Shaping a minibinder against a hydrogenase maturation protease

Our target is a hydrogenase maturation protease from Actinomycetota, a member of a family that trims the large subunit of nickel-iron hydrogenases. The site combines a largely nonpolar helical surface with a strand and several loops, some bearing charged residues.

The target sequence, possibly a single domain of the protein, is: MANALIICIGNVARGDDGVAHAVGSRLSATTMDGVVVLSAVDLDVAMAFDVAHADLFVVVDAQRRTEPPVVIEPIPIGSSGRATGHGMDAPTLLALASSLYDRAPSRALIVSVAAPVMGHGVGLSPVAEAACEEATSVVIDVIAAEPHA

We start from this 93-residue helical binder: DEKKELLKELFEISLKKLEKEGNEFKEEIASDNFTKSDLKLELKEFEQQYERLVRFFKYFKKISGVSEDFYDIFKLFEKIIAYLKEQIENKKD

The two are predicted to dock like this:
Amino acid sequence: MANALIICIGNVARGDDGVAHAVGSRLSATTMDGVVVLSAVDLDVAMAFDVAHADLFVVVDAQRRTEPPVVIEPIPIGSSGRATGHGMDAPTLLALASSLYDRAPSRALIVSVAAPVMGHGVGLSPVAEAACEEATSVVIDVIAAEPHA
Amino acid sequence: DEKKELLKELFEISLKKLEKEGNEFKEEIASDNFTKSDLKLELKEFEQQYERLVRFFKYFKKISGVSEDFYDIFKLFEKIIAYLKEQIENKKD
Repeated sequence: MANALIICIGNVARGDDGVAHAVGSRLSATTMDGVVVLSAVDLDVAMAFDVAHADLFVVVDAQRRTEPPVVIEPIPIGSSGRATGHGMDAPTLLALASSLYDRAPSRALIVSVAAPVMGHGVGLSPVAEAACEEATSVVIDVIAAEPHA
Repeated sequence: DEKKELLKELFEISLKKLEKEGNEFKEEIASDNFTKSDLKLELKEFEQQYERLVRFFKYFKKISGVSEDFYDIFKLFEKIIAYLKEQIENKKD
């Protein structure tokens, strides 16, 4: 059975940096079999099991920009040996998942969402609100395009 | 063995980050910047991340044979979660 894992990254306390969590909330309100939505501040090695066991892996992340509202890119293959001082990026997590569990999703994508205003407090700017709606639609379309196996 | 050392380092970094996030969360609860509903959602996400770290540690122990004891750190997180729950429940809507 095809599984989709959507990980929504950001800090809801930092204005538009909460936009990916808003996408996650909208996806969770939509009933979709085989779709798991996680929200977190950062990617983490503990997510490797979930990544390895998904057919589709999508990271939703805020990017400080006004336009375009949504960009979709494949997650490049990263080295599991690469360390950053402050955690895990998506290529490294994907590589670790493959190394630890000998499994990988057939598709792995980053969906970046316009997030121009990152200040203190909960709340999205009008730009981020509109981008959130578009990003939610884009992720649903990506999920619907997965071949059912 | 190089993979085991990397995984241990990544796990320790993840624990330290979650502890830092818990401490920042205490300050968020004390502020007026968040609704009770927002804080409950953030607590659920914090608890889920803690559970993923526990699951990963159990897996790491099995594959590595490491007998290192992280019991004190897990007890700390259980106390942090209990404290956060109490503070959120005491907050006015």

Every structure and outcome here is a computed prediction, and none comes from an experiment.

The binder's first helix lies along the target's L100, V45, M88 and D42. A loop places the binder's F34 against the target's A13 and V122, and the second helix runs from the target's H21 past A46 to Y101. Substitutions are always in the binder, and each mutant is made from and compared with the baseline, the best design so far.

We begin with E45→D. The original glutamate hydrogen-bonds to the target's H21 and rests against S39. The calculation strongly disfavors this mutant and finds no reliable bound arrangement. Perhaps the shorter side chain keeps its charge near the interface without reaching the histidine.

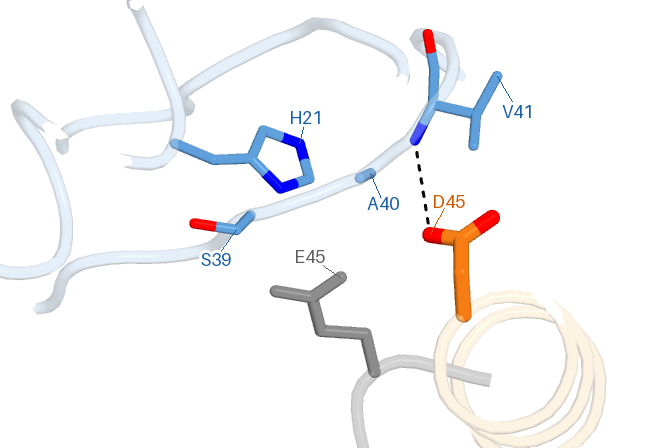
E45→D beside the target's H21, S39, A40 and V41, with the old side chain gray, the new one orange and target residues blue. The close-ups each come from a single predicted structure, whose polar contacts are dashed; the text goes by what most predictions agree on, which may be fewer bonds.

Next come E24→D, E28→D and E45→V together. E24 has no lasting contact, E28 grazes the target's A13, and E45 holds H21 and S39 as before. This mutant comes out ahead in the prediction and becomes the baseline. D24 stays free, D28 forms a salt bridge with the target's R14, and the binder's V45 packs against H21 and A40. Either new interaction could contribute. A short side chain is evidently tolerated at 45, so aspartate's trouble may have been its charge.

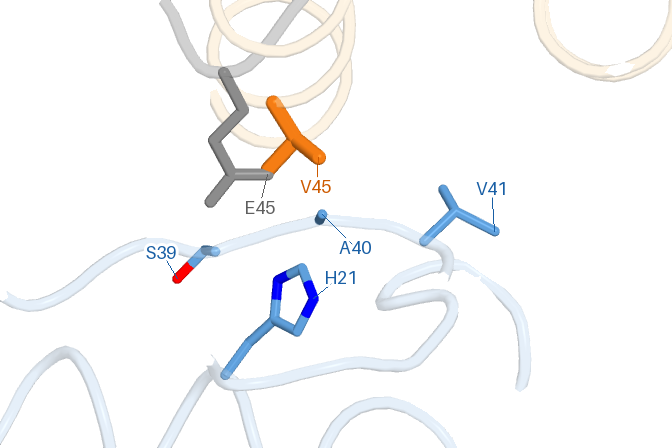
E45→V with the target's H21, S39, A40 and V41.

Now take E9→Y, E21→D and D28→N. E9 is out of contact, E21 leans on the target's V41, and D28 pairs with R14. Predicted binding is much weaker, with no trustworthy placement of the binder. Asparagine cannot form the salt bridge and aspartate may fall short of V41, but we cannot separate these effects.

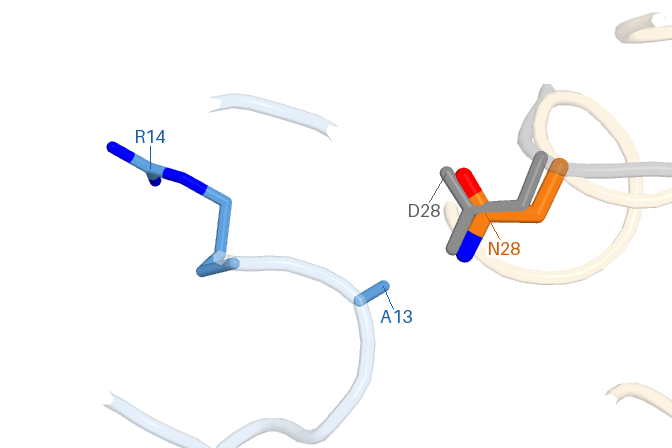
D28→N near the target's A13 and R14.

F56→E changes a ring that sits on the target's V45 and A46. It comes out far behind in the prediction. The glutamate touches A46 and F49 and hydrogen-bonds to Y101 and the F49 backbone, but it leaves V45 and approaches the negative D50. Lost nonpolar packing and charge repulsion probably outweigh the new bonds.

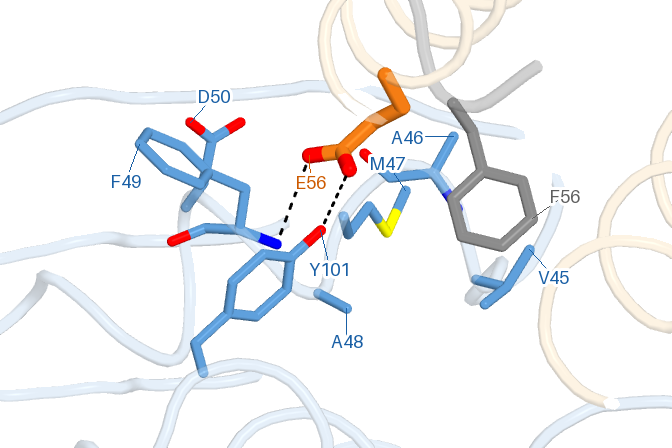
F56→E among the target's V45, A46, F49, D50 and Y101.

The next mutant combines L10→A, V45→Y and R52→Y. L10 nestles against the target's V45, M88 and L96, the binder's V45 meets H21 and A40, and R52 hydrogen-bonds to the S39 backbone. The calculation heavily disfavors the set and cannot settle on a complex. Alanine may leave a cavity and the tyrosines may crowd the strand; any of these could be responsible.

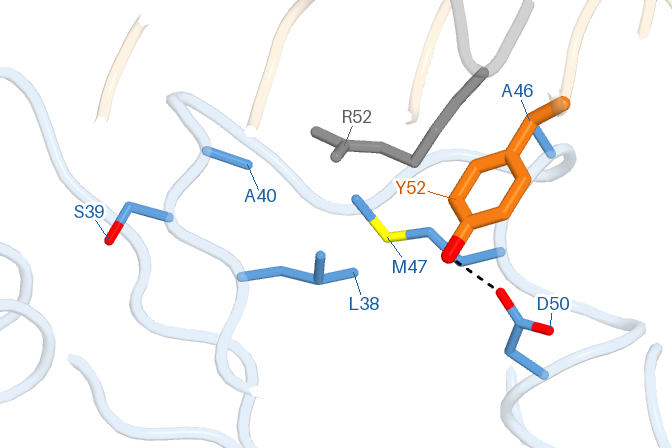
R52→Y by the target's L38, S39, A40 and D50.

Consider K17→I, E42→D and Y59→F. K17 makes a salt bridge with the target's D42, E42 brushes V12 and A13, and Y59 lies against Y101. Predicted binding falls sharply, and the binding mode is uncertain. Removing the lysine's charge is a plausible cause, though it is not tested alone.

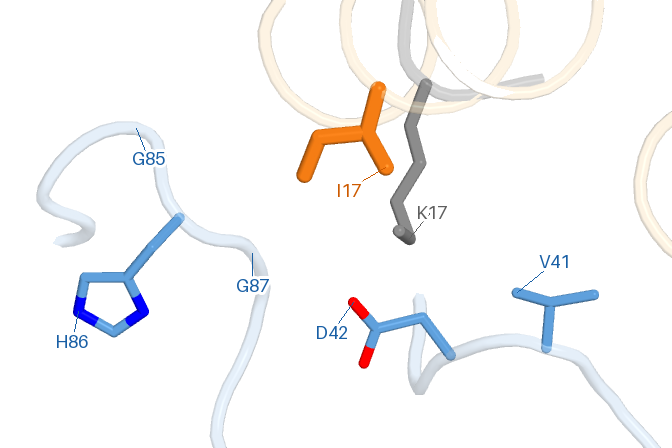
K17→I next to the target's V41, D42 and H86.

E21→Q alters the side chain resting on the target's V41. The calculation favors it, and we carry it forward. Glutamine keeps that contact; elsewhere, the binder's L53 picks up A46 while L10 loses L96. The likely benefit is keeping the same reach while removing a negative charge beside a nonpolar residue and near the target's acidic D42.

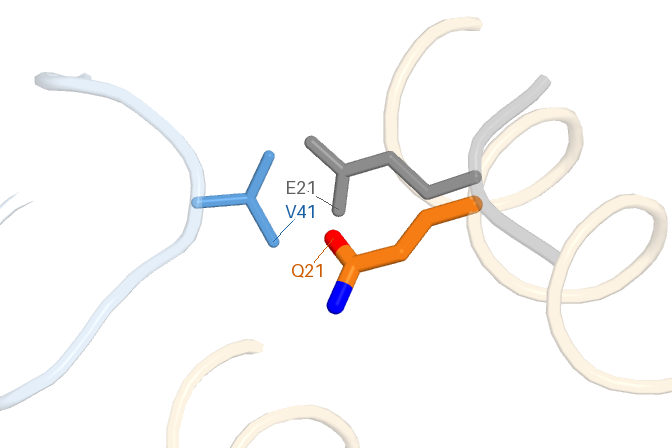
E21→Q against the target's V41.

With I13→F, we replace a residue that has no consistent target contact. Predicted binding is stronger, so this is the new baseline. The ring lies on the target's G87, and the binder's L10 regains L96. Glycine leaves its backbone exposed, and a long, flat side chain can probably cover a surface that isoleucine misses.

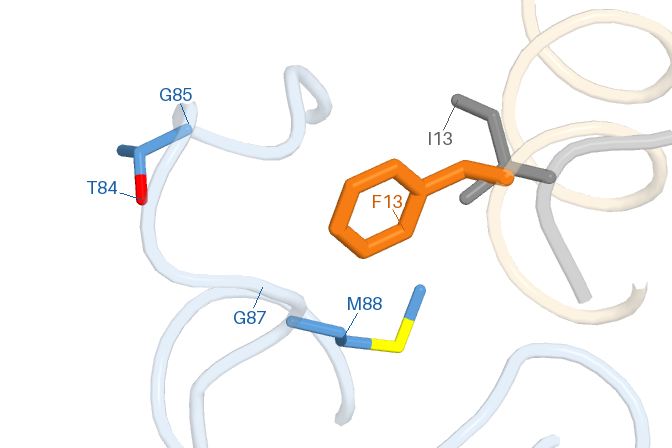
F13, from I13→F, near the target's T84, G85, G87 and M88.

At the start of the first helix we have K3→L, K4→A and L7→V. K3 only skims the target's S99, K4 makes no regular contact, and L7 touches L100. The trio comes out ahead in the prediction and is kept. L3 packs on S99 and L100, V7 retains L100, and A4 remains out of contact. The binder's F11 also reaches the target's V45. Better nonpolar coverage is a reasonable explanation, with the credit belonging to the group.

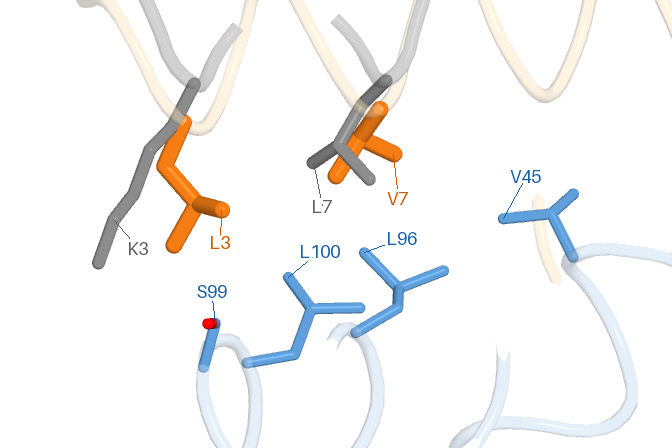
K3→L and L7→V with the target's V45, L96, S99 and L100.

We turn to S14→Q, Y71→Q and A82→D. S14 lightly touches the target's D44 and V45, while the other two sit on the third helix, out of contact. Predicted binding is far weaker. Q14 presses on D44, and the binder's L10, F11 and Q49 lose L96, V45 and A40, respectively. Glutamine may wedge the partners apart, although the third-helix substitutions could also disturb the fold.

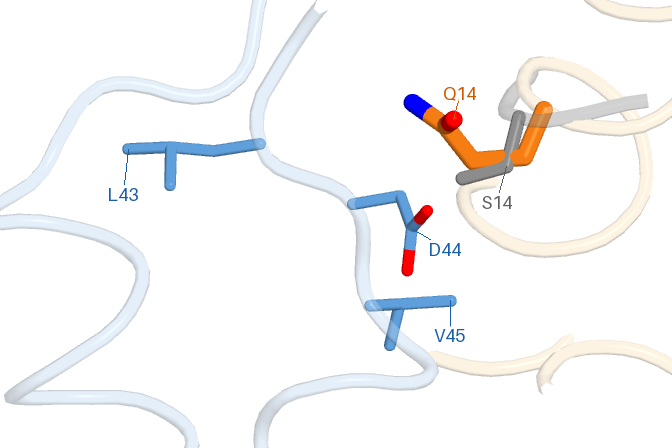
S14→Q beside the target's L43, D44 and V45.

E42→M replaces a glutamate at the fringe of the target's N11, V12 and A13. This mutant is strongly disfavored by the calculation. Methionine packs on A13. The binder's Q49 trades A40 for hydrogen bonds to D44 and the D42 backbone, and F34 loses H120. The binder may shift, but the contacts do not clearly explain so large a loss.

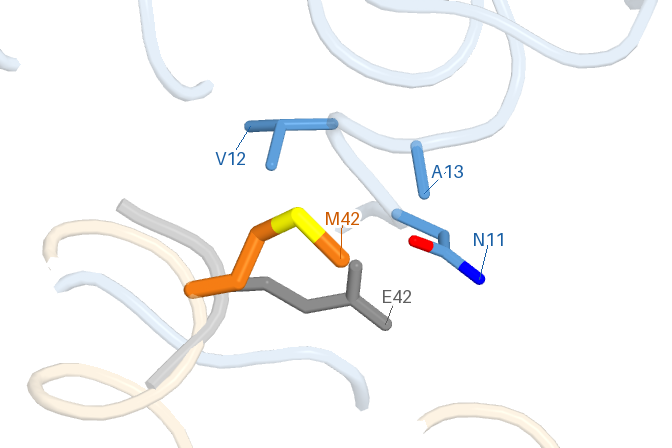
E42→M along the target's N11, V12 and A13.

Here S14→Q is joined by L41→H and Y59→Q. S14 borders the target's D44 and V45, L41 grazes V12 and V122, and Y59 rests on Y101. The combination lands far behind in the prediction. H41 meets V12 and hydrogen-bonds to the target's H21, but Q59 lets go of Y101. Q14 again presses on D44, the binder's L10 and F11 lose the same partners as before, and F34 loses H120. The repeated pattern suggests crowding at 14.

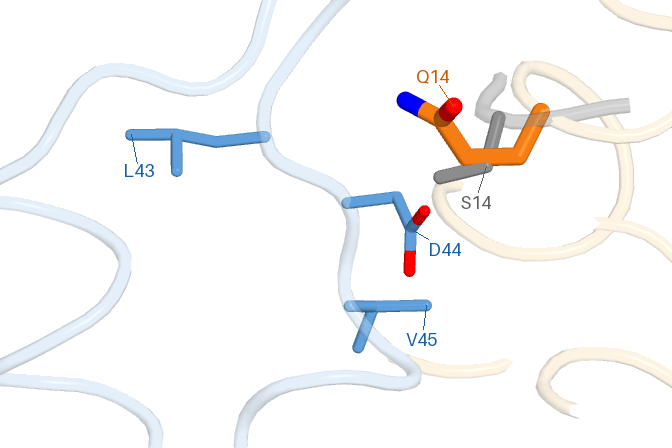
S14→Q and the target's L43, D44 and V45.

Another combination is S14→Q, F56→M and Y71→Q. S14 sits by the target's D44 and V45, F56 now covers V45, A46 and L100, and Y71 is off the interface. Predicted binding drops steeply, leaving no dependable model of the complex. Crowding at 14 and removal of the ring at 56 are both candidates.

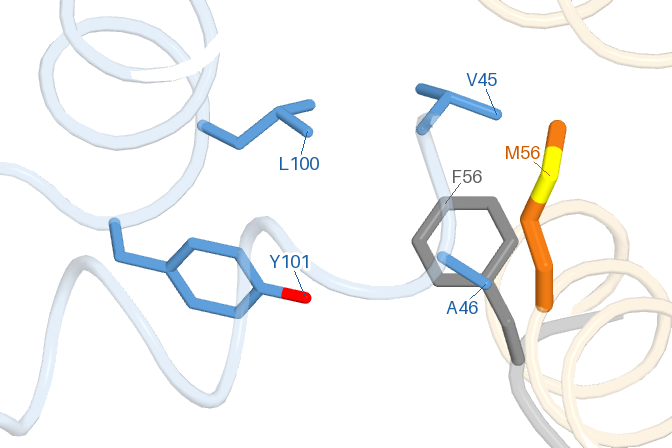
F56→M facing the target's V45, A46, L100 and Y101.

F56→L changes only the ring spanning the target's V45, A46 and L100. The calculation disfavors it by a wide margin. Leucine keeps V45 and A46 but misses L100. The binder's S14 and Q49 gain hydrogen bonds to D44, yet F11, F13 and F34 lose V45, G87 and H120, respectively. Being nonpolar is apparently insufficient here; phenylalanine's size and shape seem to matter.

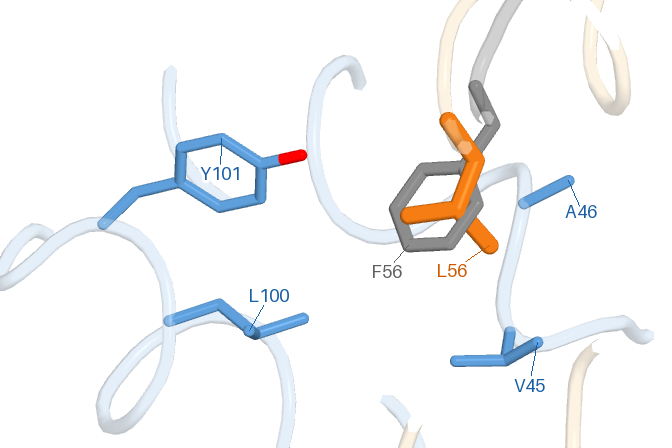
F56→L with the target's V45, A46, L100 and Y101.

S14→A removes the hydroxyl from the serine bordering the target's D44 and V45. Predicted binding is essentially unchanged, and the baseline stays. Alanine just brushes D44. The hydroxyl seems dispensable, consistent with a position that mainly needs to be small.

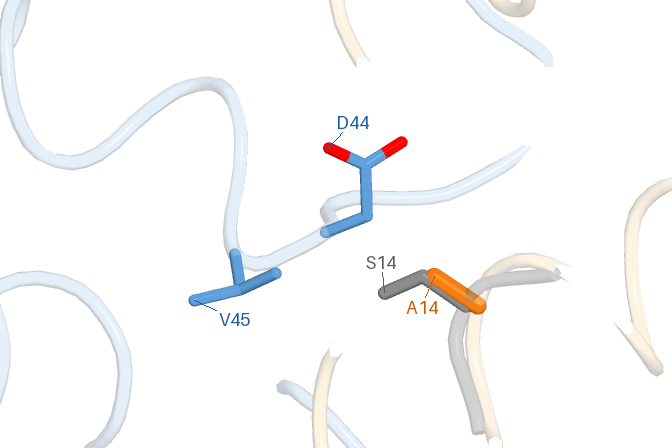
S14→A near the target's D44 and V45.

Next we have K16→E, L41→H and L53→M. K16 has no stable partner, L41 skims the target's V12 and V122, and L53 packs against D44 and A46. This mutant comes out behind in the prediction. E16 remains free, M53 keeps the leucine's partners, and H41 again touches V12 and bonds to H21. The binder's V45 gains S39, but L10 loses L96, F34 loses H120, and R52 loses its bond to the S39 backbone. Those losses may outweigh the gains, though no single substitution can be blamed.

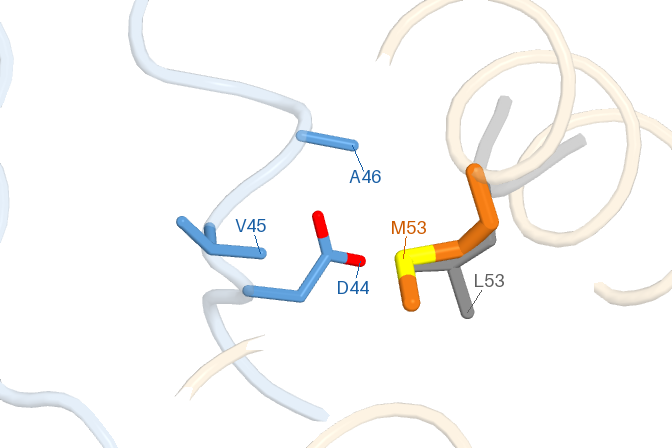
L53→M over the target's D44, V45 and A46.

K58→N changes a second-helix residue with no persistent target contact. The calculation rates it about level with the baseline, which we retain. Asparagine also stays clear of the target, which probably explains the indifference.

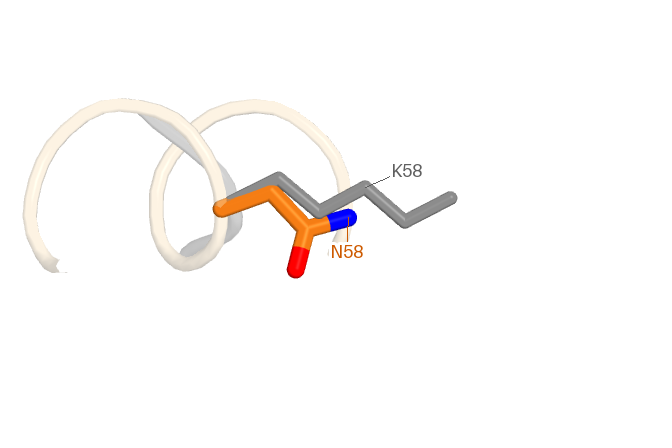
K58→N, with no target residue close enough to be drawn.

Now consider S31→K, E42→I and F56→M. S31 is a loop residue out of contact, E42 edges the target's N11, V12 and A13, and F56 spans V45, A46 and L100. Predicted binding is much weaker. K31 stays free, I42 packs on V12, and M56 misses L100, as leucine did. The binder's F25 gains A13, among other new contacts, but F34, L53 and Y59 lose H120, A46 and Y101, respectively. Positions 42 and 56 have each proved sensitive alone, so both may contribute.

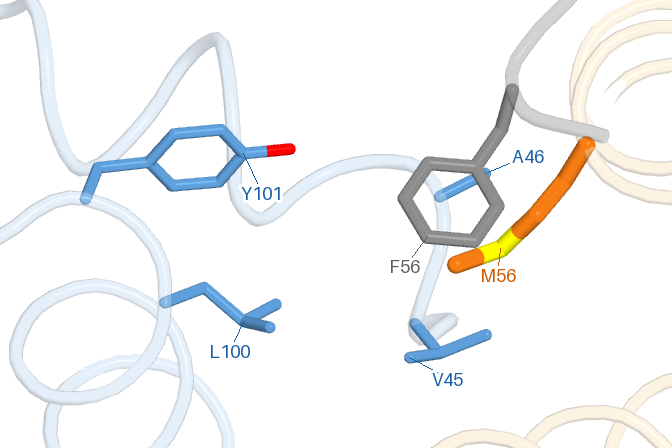
F56→M beside the target's V45, A46, L100 and Y101.

The best design overall is therefore the baseline carrying K3→L, K4→A, L7→V, I13→F, E21→Q, E24→D, E28→D and E45→V. It comes out far ahead of the starting design in the prediction, with a confidently modelled interface.

Its sequence is: DELAELVKELFEFSLKKLEKQGNDFKEDIASDNFTKSDLKLELKVFEQQYERLVRFFKYFKKISGVSEDFYDIFKLFEKIIAYLKEQIENKKD

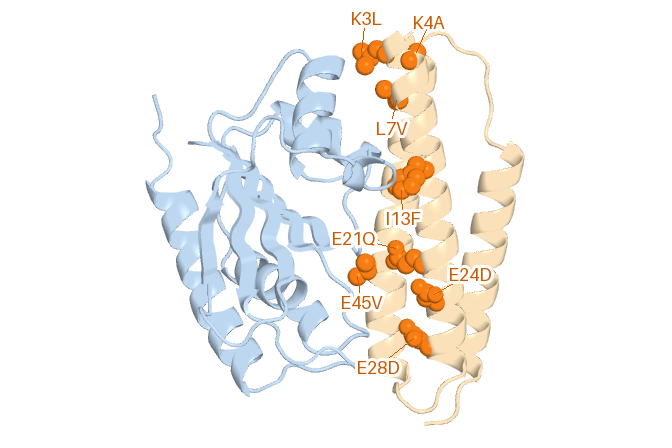
The final complex, with the target pale blue, the binder pale orange and side chains that differ from the start as orange spheres.

So what does this target want? The predictions favor nonpolar coverage of its V45, A46, M88, L96 and L100, supplied by the binder's L3, V7, L10, F11, L53 and F56. The clearest requirement is phenylalanine at 56, where every replacement tried fares badly. They also favor a ring at 13 over the target's G87 and neutral glutamine at 21 against V41.

Around that core, the favored design pairs the binder's K17 and D28 with the target's D42 and R14, sets a small nonpolar valine at 45 against H21 and A40, and bonds Q49 and R52 to the backbone at V41 and S39. The binder's F34 covers the target's A13 and the H120 to V122 loop, and Y59 meets Y101. These roles rest on modelled contacts or grouped substitutions, so they are less certain.

The predictions favor keeping binder position 14 small and position 42 as glutamate. They argue against aspartate at 45, an acidic or smaller side chain at 56, and giving up established nonpolar packing in exchange for extra hydrogen bonds.